# Designing a nanobody for a mixed greasy and charged face of an NTF2-family protein

The target is a nuclear transport factor 2 family protein from Rhodococcus, and the binder is a nanobody. The chosen site poses a mixed chemical problem. Strands and loops offer aromatic and aliphatic side chains that need to be covered, while a neighbouring helix carries both positive and negative charges. Polar groups and exposed backbone lie between them. A binder must bury the greasy part without leaving the charged and polar parts unanswered.

Structures and effects alike were computed, the effects being read from how a structure prediction model rated each interface; nothing was measured, and whether any design binds is unknown.

Target sequence: MTNVMSNLTTTEEQIQWLTDRAQIHDLVLQYARTADTKDYQGYANLFTDDGRILWPHGQIDKKDIARSIAVILGPFERTHHLFANIGIEIEGDVARSNHYLQAVHVESAENSGDHADIGGWYNNHYRRTPDGWKIVSVELNFIWSGGSEFNPGNPAQ

Starting nanobody sequence: DVQLVESGGGLVQPGGSLRLSCAASGDIRFVLEMGWYRQAPGKQRELVATIGVLGAKYYADSVKGRFTISRDNAKNTVYLQMNSLRPEDTAVYYCNAEAIRRTSPAGEYWGQGTLVTVSS

Predicted structure:
């Protein structure tokens, strides 16, 4: 069920929805920022204690997120995650988002024209906690990959 | 309770080619990294190549340009294409993976090895 601001009957309900939406939008942005600044503990802290990352062929639970992201992204000297087309649906203390990803992976800043890229989209779930909104799950749906040979070739990522 | 099973070893003449495969199975939640090590008789085990889930690759200097690592994430399988083989490539080749199980923290797992012999 999609909650949009026009369906709310009071100004207080509308303000709460806008505030909740802004906090969830900030989580999407912090997800990219923590990954790209190599703040992998900060990245993991965006998740609930029962949070997880869902991959087409596996999942990573909260206790393993910081280490796993460090292993996955750490080999690249620089990364650049760009999110767009962000839809957010809020229902009480839970929410969902759907948003597009373009991610650039640069092995060496000295040869930044050599980069490997991923395009896809996220389906995320969120929960309101005593510490604010947190990510319950992310699901990355890969659409394409391309670029330098260090990230070619396996379409079933 | 993760098993790594290598295949594809054998006897080959210098200049020849072999393709190694290694499939991970069992209680696997996610495979972070896979790779190949080798150990010649009387020598220490050495890293040959690794590949991350996003395709980041590492090769030892001694095999660059001759060996190609790849992985199929759907099958949790890593491959090593070995071209232009030399007698010094003779070794037992071991599959390695860093993986997360359902019931334990992430850990490192090894296969039992497959023998590659490069000889005339």
């Amino acid at each position: 069920m999609t909650n949009v601001m026009s369906n709310l009957t009071t100004t207080e309900e509308q303000i709460q929805w806008l505030t909740d939406r802004a906090q969830i939008h900030d989580l999407v942005l912090q997800y990219a920022r923590t990954a790209d600044t190599k703040d992998y503990q900060g990245y993991a802290n965006l998740f609930t204690d029962d949070g997880r990352i869902l991959w087409p062929h596996g999942q990573i639970d909260k206790k393993d997120i910081a280490r796993s992201i460090a292993v996955i992204l750490g080999p690249f000297e620089r990364t650049h995650h760009l999110f767009a087309n962000i839809g957010i649906e809020i229902e009480g203390d839970v929410a969902r988002s759907n948003h597009y990803l373009q991610a650039v992976h640069v092995e060496s800043a000295e040869n930044s024209g050599d980069h490997a890229d991923i395009g896809g989209w996220y389906n995320n779930h969120y929960r309101r906690t005593p510490d604010g909104w947190k990510i319950v799950s992310v699901e990355l749906n890969f659409i394409w990959s391309g670029g330098s040979e260090f990230n070619p070739g396996n379409p079933a990522q | 309770d993760v098993q790594l099973v290598e295949s594809g070893g054998g006897l080959v003449q210098p200049g020849g080619s072999l393709r190694l495969s290694c499939a991970a199975s069992g209680d696997i939640r996610f495979v972070l990294e896979m790779g190949w090590y080798r150990q010649a008789p009387g020598k220490q085990r050495e890293l040959v190549a690794t590949i991350g889930v996003l395709g980041a690759k590492y090769y030892a200097d001694s095999v660059k340009g001759r060996f190609t690592i790849s992985r199929d994430n759907a099958k949790n399988t890593v491959y090593l294409q070995m071209n232009s083989l030399r007698p010094e490539d003779t070794a037992v080749y071991y599959c390695n993976a860093e993986a997360i199980r359902r019931t334990s923290p992430a850990g490192e797992y090894w296969g039992q090895g497959t023998l590659v012999t490069v000889s005339s």

Both chains are numbered sequentially from their first residue. In the starting model, the binder's first loop (CDR1) placed Arg29 against target Gln59 and Asp61, Phe30 over target Trp55, Gly58, Ile60 and Ile72, and Leu32 against the helix. The second loop (CDR2) set Val53 and Leu54 on Trp55 and Ile72. The third (CDR3) brought Glu98 to target Arg67 and Ile100 to Ile60 and Asp64. This was the first parent sequence.

## Tyrosine in place of Leu32, phenylalanine in place of Leu54

This design made two greasy binder positions aromatic. The pair was predicted to be strongly damaging, and the parent sequence stayed. Leu32 had packed on target Ser68 and Ile72, and Leu54 on Trp55, Ile72 and Phe76. With both replaced, the model no longer settled on a reliable placement. The larger rings may have been too bulky for these spots, though the pair cannot say which mattered more.

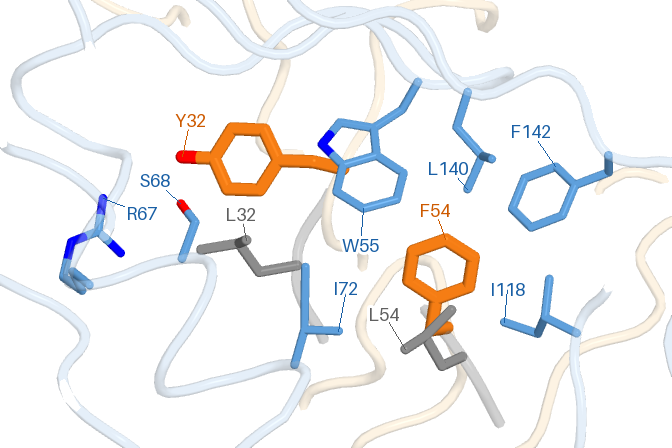
Tyrosine replacing Leu32 and phenylalanine replacing Leu54 (old side chains gray, new ones orange), near target residues Trp55, Ser68 and Ile72 (blue). These views use one predicted model apiece and draw its polar contacts as dashes; only those that persist from model to model count as bonds in the text.

## Phenylalanine in place of Arg29, isoleucine in place of Phe30

Here the neighbouring CDR1 residues were both replaced. The model judged the change strongly damaging, so it was not kept. Arg29 had formed a salt bridge with target Asp61, along with packing and a backbone pairing at Gln59; Phe30 had covered Trp55, Gly58, Ile60 and Ile72. No dependable pose remained. A likely contributor is the greasy phenylalanine at 29, facing polar Gln59 and charged Asp61.

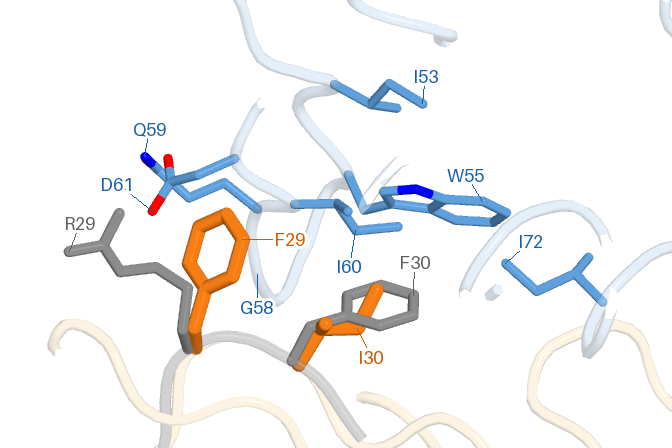
Phenylalanine replacing Arg29 and isoleucine replacing Phe30, laid onto the earlier pose near target Trp55, Gln59, Ile60 and Asp61.

## Serine in place of Leu32, tyrosine in place of Ala106

This design made position 32 small and polar, and position 106 in CDR3 large and aromatic. Again the prediction was strongly damaging, and the parent sequence was unchanged. Leu32 had packed on Ser68 and Ile72 of the target helix, while Ala106 had packed on Arg67 and bonded to it through the binder's own backbone. The binding arrangement became uncertain. Serine offers little greasy surface for Ile72, which may be part of the reason.

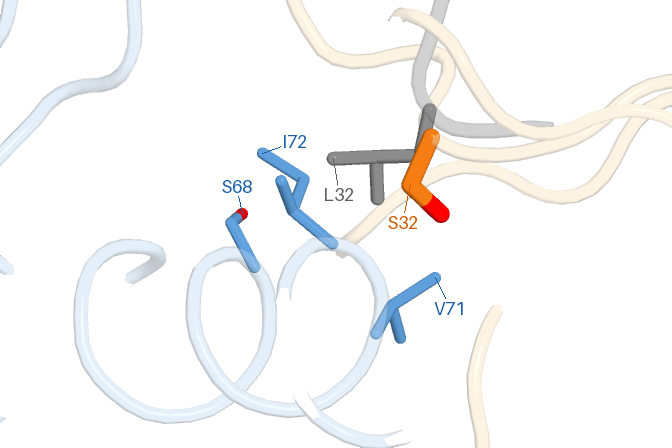
Serine replacing Leu32, laid onto the earlier pose beside target Ser68, Val71 and Ile72.

## Lysine in place of Leu32, asparagine in place of Leu54

Both leucines gave way to polar side chains, one of them charged. This was another strongly damaging prediction, and neither replacement went forward. The lost partners were Ser68 and Ile72 for position 32, and Trp55, Ile72 and Phe76 for position 54. The model could not place the design with confidence, plausibly because polar groups repay poorly the greasy surface they would cover.

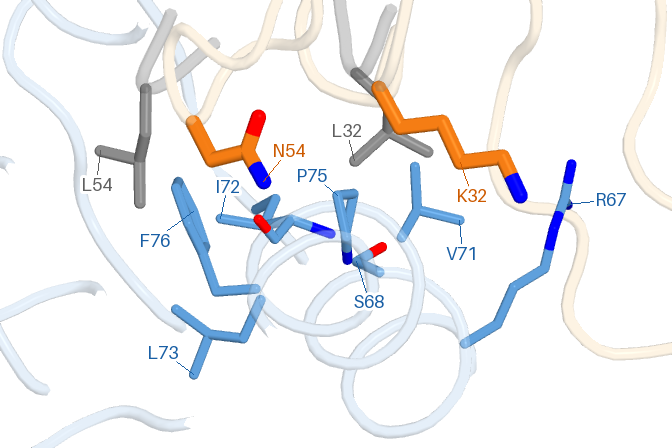
Lysine replacing Leu32 and asparagine replacing Leu54, laid onto the earlier pose near target Ser68, Ile72 and Phe76.

## Glutamate in place of Arg29, arginine in place of Leu54

This design reversed the charge at 29 and introduced one at 54. It was predicted to be strongly damaging and was dropped. Arg29 had been paired with target Asp61, and Leu54 had sat among Trp55, Ile72 and Phe76. No trustworthy pose emerged. Glutamate would be expected to repel Asp61, and arginine brings charge to a greasy patch; either could contribute.

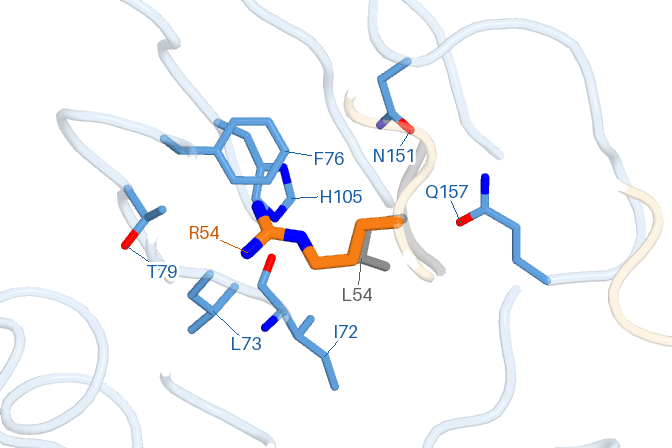
Arginine replacing Leu54, laid onto the earlier pose near target Ile72, Phe76 and His105.

## Leucine in place of Arg29, glutamate in place of Ala106

Position 29 became greasy and position 106 acidic. The outcome was strongly damaging by prediction, leaving the parent sequence as it was. Arg29's contacts with Gln59 and Asp61, and Ala106's with Arg67, could no longer be modelled reliably. Leucine cannot answer the polar groups near 29. The glutamate is harder to judge, since its charge might have suited Arg67, and the contacts do not explain its part.

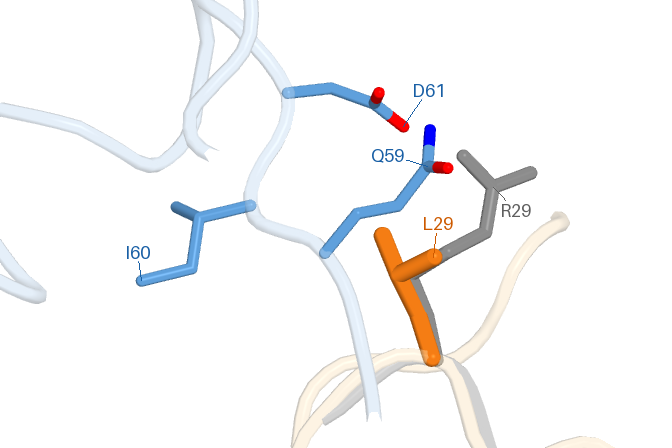
Leucine replacing Arg29, laid onto the earlier pose beside target Gln59, Ile60 and Asp61.

## Glutamate in place of Leu54, isoleucine in place of Gly55

At the tip of CDR2, this design exchanged a greasy residue for an acid and a glycine for a branched side chain. It, too, was predicted to be strongly damaging, and the parent sequence held. Leu54 had covered Trp55, Ile72 and Phe76; Gly55 had only grazed Phe150 and Asn151. Confidence in the pose was lost. A negative charge on a greasy patch is a reasonable suspect, but the bulk added at 55 may also have mattered.

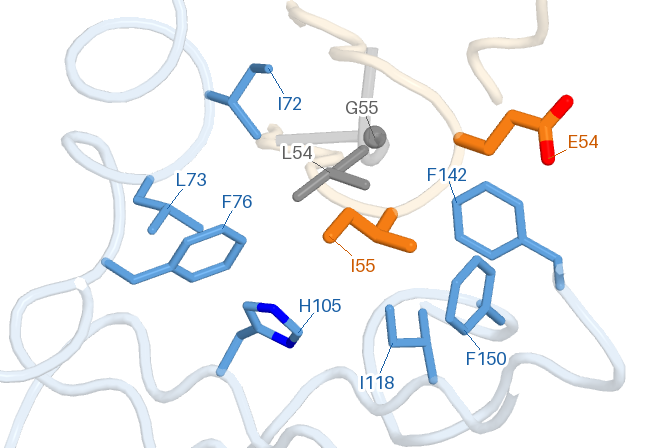
Glutamate replacing Leu54 and isoleucine replacing Gly55, near target Ile72, Phe76, Phe142 and Phe150.

## Lysine in place of Arg29, valine in place of Ile100

These were milder replacements: one basic residue for another, and a slightly shorter aliphatic one in CDR3. The pair was predicted to be damaging, less severely than those before it, and was not adopted. Lys29 kept the salt bridge with target Asp61 but lay close to Lys63, whose like charge may have counted against it. Val100 still packed on Asp64 but no longer reached Ile60, while Leu32 gained contact with Val71.

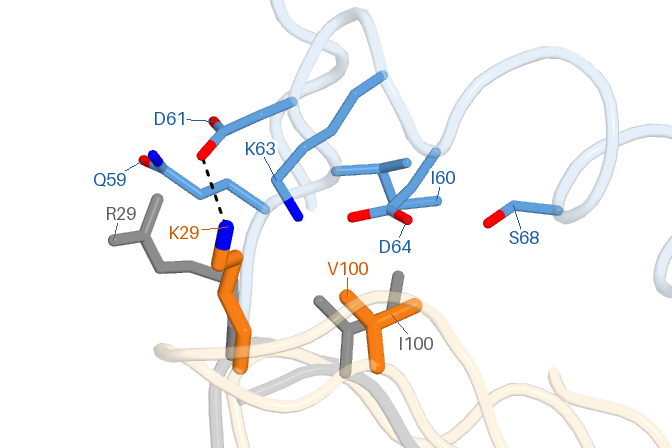
Lysine replacing Arg29 and valine replacing Ile100, near target Asp61, Lys63 and Asp64.

## Phenylalanine in place of Tyr58, aspartate in place of Glu98

This design removed a hydroxyl in CDR2 and shortened an acid in CDR3. The combination was predicted to be advantageous, and both replacements were carried into a new parent sequence. Tyr58 had made no steady contact; Phe58 packed on target Pro75, Phe76, Glu107 and Phe150. Asp98 preserved the salt bridge with Arg67. The pose shifted: Leu32 reached Val71 and Lys57 paired with Phe150 through backbone, while Arg29 lost its backbone pairing with Gln59, Leu54 left Phe76 and Ala56 left Pro75. The new greasy contact at 58 probably helped, though the two edits were not separated.

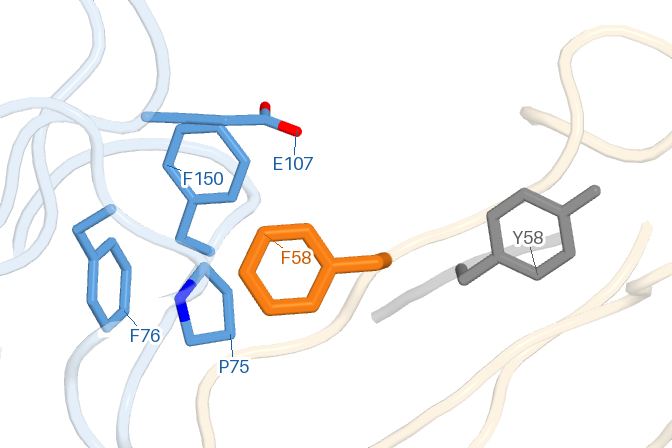
Phenylalanine replacing Tyr58, among target Pro75, Phe76, Glu107 and Phe150.

## Phenylalanine in place of Ala56, threonine in place of Ile100

Position 56 gained a large ring, and position 100 became more polar. The prediction was damaging, so the parent sequence stood. Ala56 had touched only Phe76; Phe56 also reached His105, Ala116, Asp117 and Ile118. Yet the pose moved. Thr100 kept Asp64 but lost Ile60, Arg29 gave up its salt bridge while regaining a backbone pairing with Gln59, and Phe30 traded Trp55 for Gln59. The wider contact at 56 evidently did not offset the whole change, but the contacts do not isolate a cause.

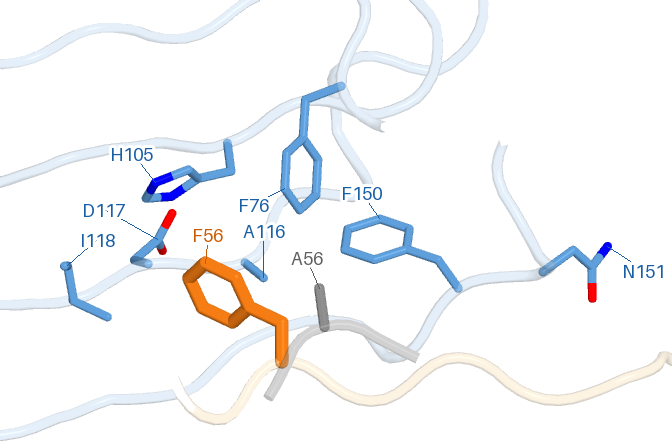
Phenylalanine replacing Ala56, near target Phe76, His105, Ala116 and Ile118.

## Glycine in place of Leu54, leucine in place of Ile100

This design stripped the side chain from 54 and changed the aliphatic shape at 100. It was judged strongly damaging, and nothing was carried forward. In the current parent sequence, Leu54 packed on Trp55, Ile72 and Phe142, and Ile100 on Ile60 and Asp64. Neither set of contacts could be placed reliably afterwards. Glycine has no side chain to cover the greasy patch, a probable part of the loss.

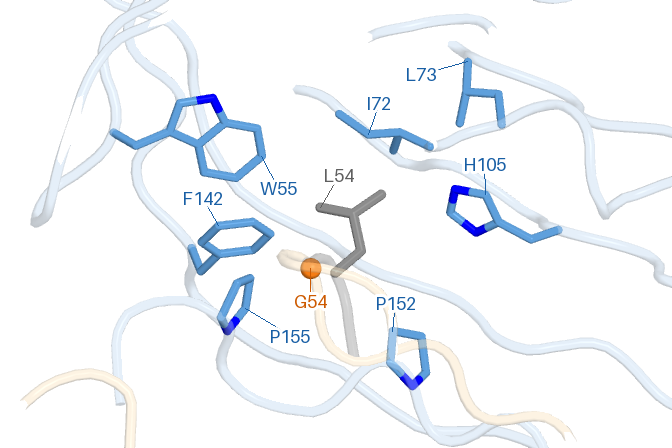
Glycine replacing Leu54, laid onto the earlier pose near target Trp55, Ile72 and Phe142.

## Valine in place of Gly55, serine in place of Arg102

Both positions lacked steady target contact in the parent sequence. Even so, replacing them was predicted to be strongly damaging, and the design was set aside. The model lost its grip on the pose. Existing contacts do not explain this; bulk at a formerly bare glycine is one possibility, and the removal of Arg102's charge is another.

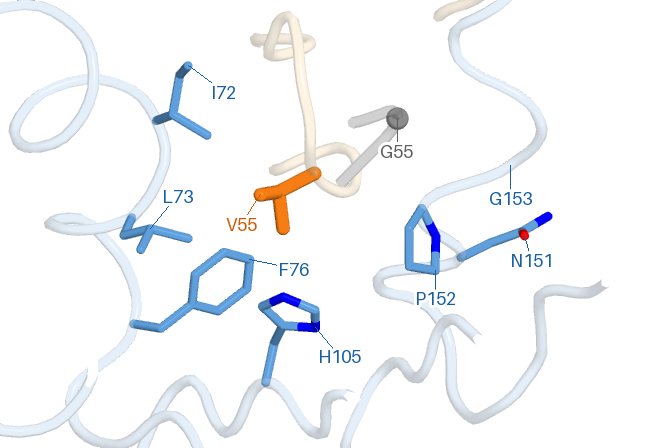
Valine replacing Gly55, laid onto the earlier pose near target Ile72, Phe76 and Asn151.

## Tyrosine in place of Leu54, tyrosine in place of Phe58

This design put a large ring at 54 and restored the hydroxyl at 58. The effect was predicted to be strongly damaging, and the parent sequence kept both its residues. Leu54 had packed on Trp55, Ile72 and Phe142, and Phe58 on Pro75, Phe76, Glu107 and Phe150. No firm pose was found. Tyrosine's size and polarity may suit the leucine site poorly, but the share owed to position 58 is unknown.

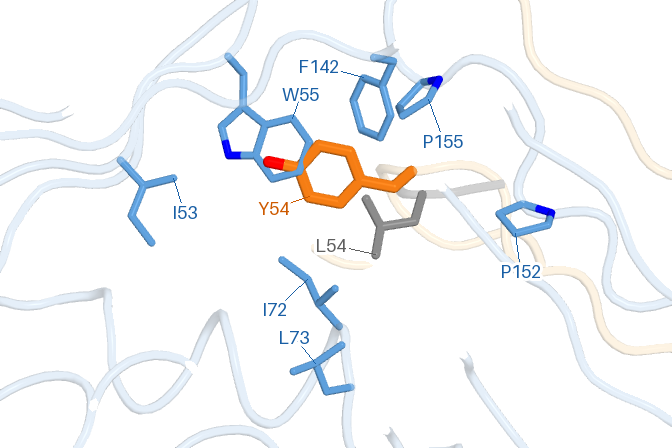
Tyrosine replacing Leu54, laid onto the earlier pose near target Trp55, Ile72 and Phe142.

## Leucine in place of Phe30, glycine in place of Ser104

An aromatic residue in CDR1 became aliphatic, and a small polar residue in CDR3 became glycine. Together they were predicted to be strongly advantageous, and both entered the parent sequence. Leu30 still packed on Trp55 and Ile60, giving up only Gly58. Position 104 grazed Lys63 before and after. Leucine evidently retains the main greasy contacts, but these small differences do not account for so large a gain.

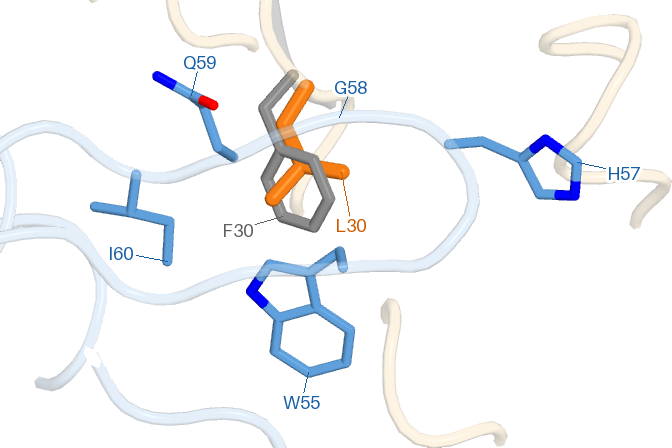
Leucine replacing Phe30, near target Trp55, Gly58 and Ile60.

## Proline in place of Phe58, phenylalanine in place of Ile100, isoleucine in place of Arg101

This design changed one CDR2 position and two in CDR3. It was predicted to be strongly damaging, and all three replacements were discarded. Phe58 had packed on Pro75, Phe76, Glu107, Phe150 and Pro152; Pro58 merely brushed Glu107. Phe100 kept Asp64 and met Ser68 but left Ile60, and residue 101 lost its faint touch on Lys63. As the pose shifted, Ala56 regained Pro75, but Arg29 left Gln59, Ala106 left Arg67 and the backbone pairing of Lys57 with Phe150 disappeared. Losing the broad aromatic contact at 58 is a likely contributor.

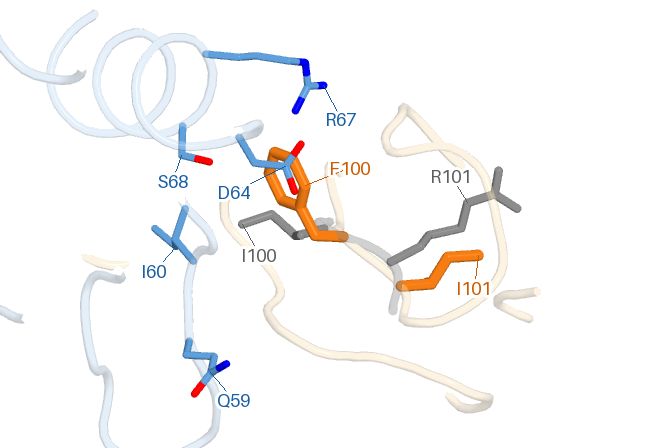
Phenylalanine replacing Ile100 and isoleucine replacing Arg101, near target Ile60, Lys63, Asp64 and Ser68.

## Asparagine in place of Tyr59, threonine in place of Asp98

Here an aromatic residue and an acid were both exchanged for smaller, uncharged polar ones. The forecast was strongly damaging, and the parent sequence remained. Asn59 kept the backbone pairing with target Phe150 and added a hydrogen bond to Glu149. Thr98 still packed on Val71 but could not maintain the salt bridge with Arg67, because it carries no charge. That loss is the clearest candidate, although Tyr59 changed too.

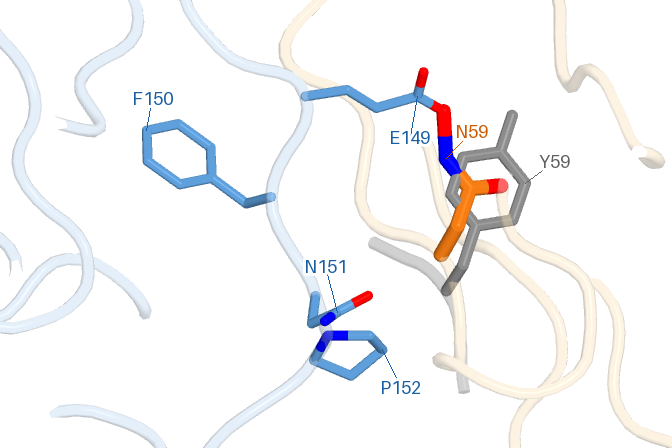
Asparagine replacing Tyr59, near target Glu149, Phe150 and Asn151.

## Serine in place of Arg29, methionine in place of Ala56, valine in place of Ile100

This design touched all three binding loops. The set was predicted to be advantageous, and all three replacements were adopted. Arg29 had packed on Gln59 and bridged to Asp61; Ser29 instead bonded to the backbone of Gln59 through its side chain and also paired with it backbone to backbone. Met56 kept Phe76 and added His105 and Ala116. Val100 held Asp64 but lost Ile60. The new polar and greasy contacts may together have outweighed the lost salt bridge, but no single replacement can be credited.

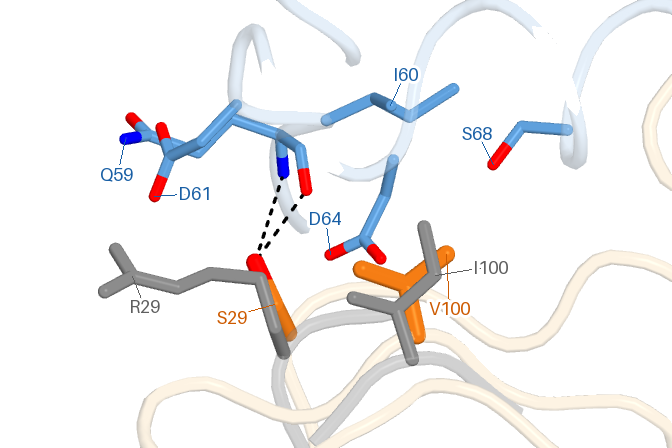
Serine replacing Arg29 and valine replacing Ile100, near target Gln59, Ile60, Asp61 and Asp64.

## The overall best design

The last parent sequence was the best overall, and was predicted to be far better than the start. It carried Ser29, Leu30, Met56, Phe58, Asp98, Val100 and Gly104, and its modelled interface was confident.

Final nanobody sequence: DVQLVESGGGLVQPGGSLRLSCAASGDISLVLEMGWYRQAPGKQRELVATIGVLGMKFYADSVKGRFTISRDNAKNTVYLQMNSLRPEDTAVYYCNADAVRRTGPAGEYWGQGTLVTVSS

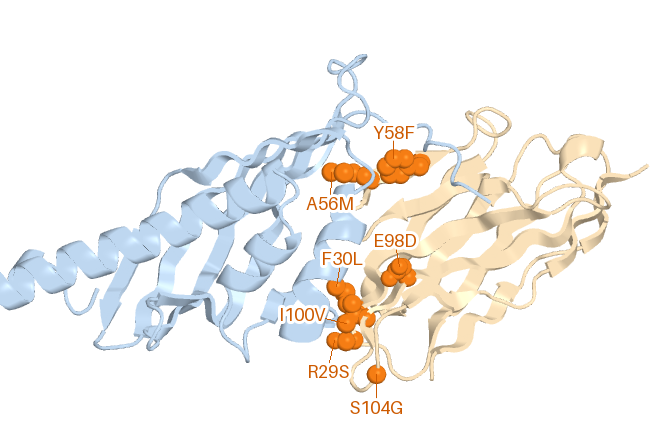
The whole final complex, with the target in pale blue, the nanobody in pale orange and the side chains that differ from the start as orange spheres.

## What this target wants from a binder

The predictions favored a greasy core built from binder Leu30, Leu32, Val53 and Leu54 over target Trp55, Ile60, Ile72 and Phe142. Leucine at 32 and 54 looked hard to replace: aromatic, polar and charged side chains all did badly there, as did glycine at 54, though always alongside another edit. Position 30 accepted leucine in a favorable pair. Val53 was never tested.

Beside that core, position 58 favored phenylalanine, which met Pro75, Phe76 and Phe150. Position 56 appeared to suit flexible, greasy methionine better than a large ring, but the partners differed. Gly55 is best left bare, since both bulkier versions failed in company.

Towards the helix, position 98 favored an acid for Arg67, with aspartate in the best design. Position 100 remains unsettled: valine appeared in both a damaging and an advantageous combination, while threonine, leucine and phenylalanine appeared only in damaging ones. Ala106 is safest kept small.

At position 29, the predictions favored a small polar residue that can bond to Gln59. Greasy or acidic replacements there are best avoided, and the original salt bridge with Asp61 proved dispensable in the final combination.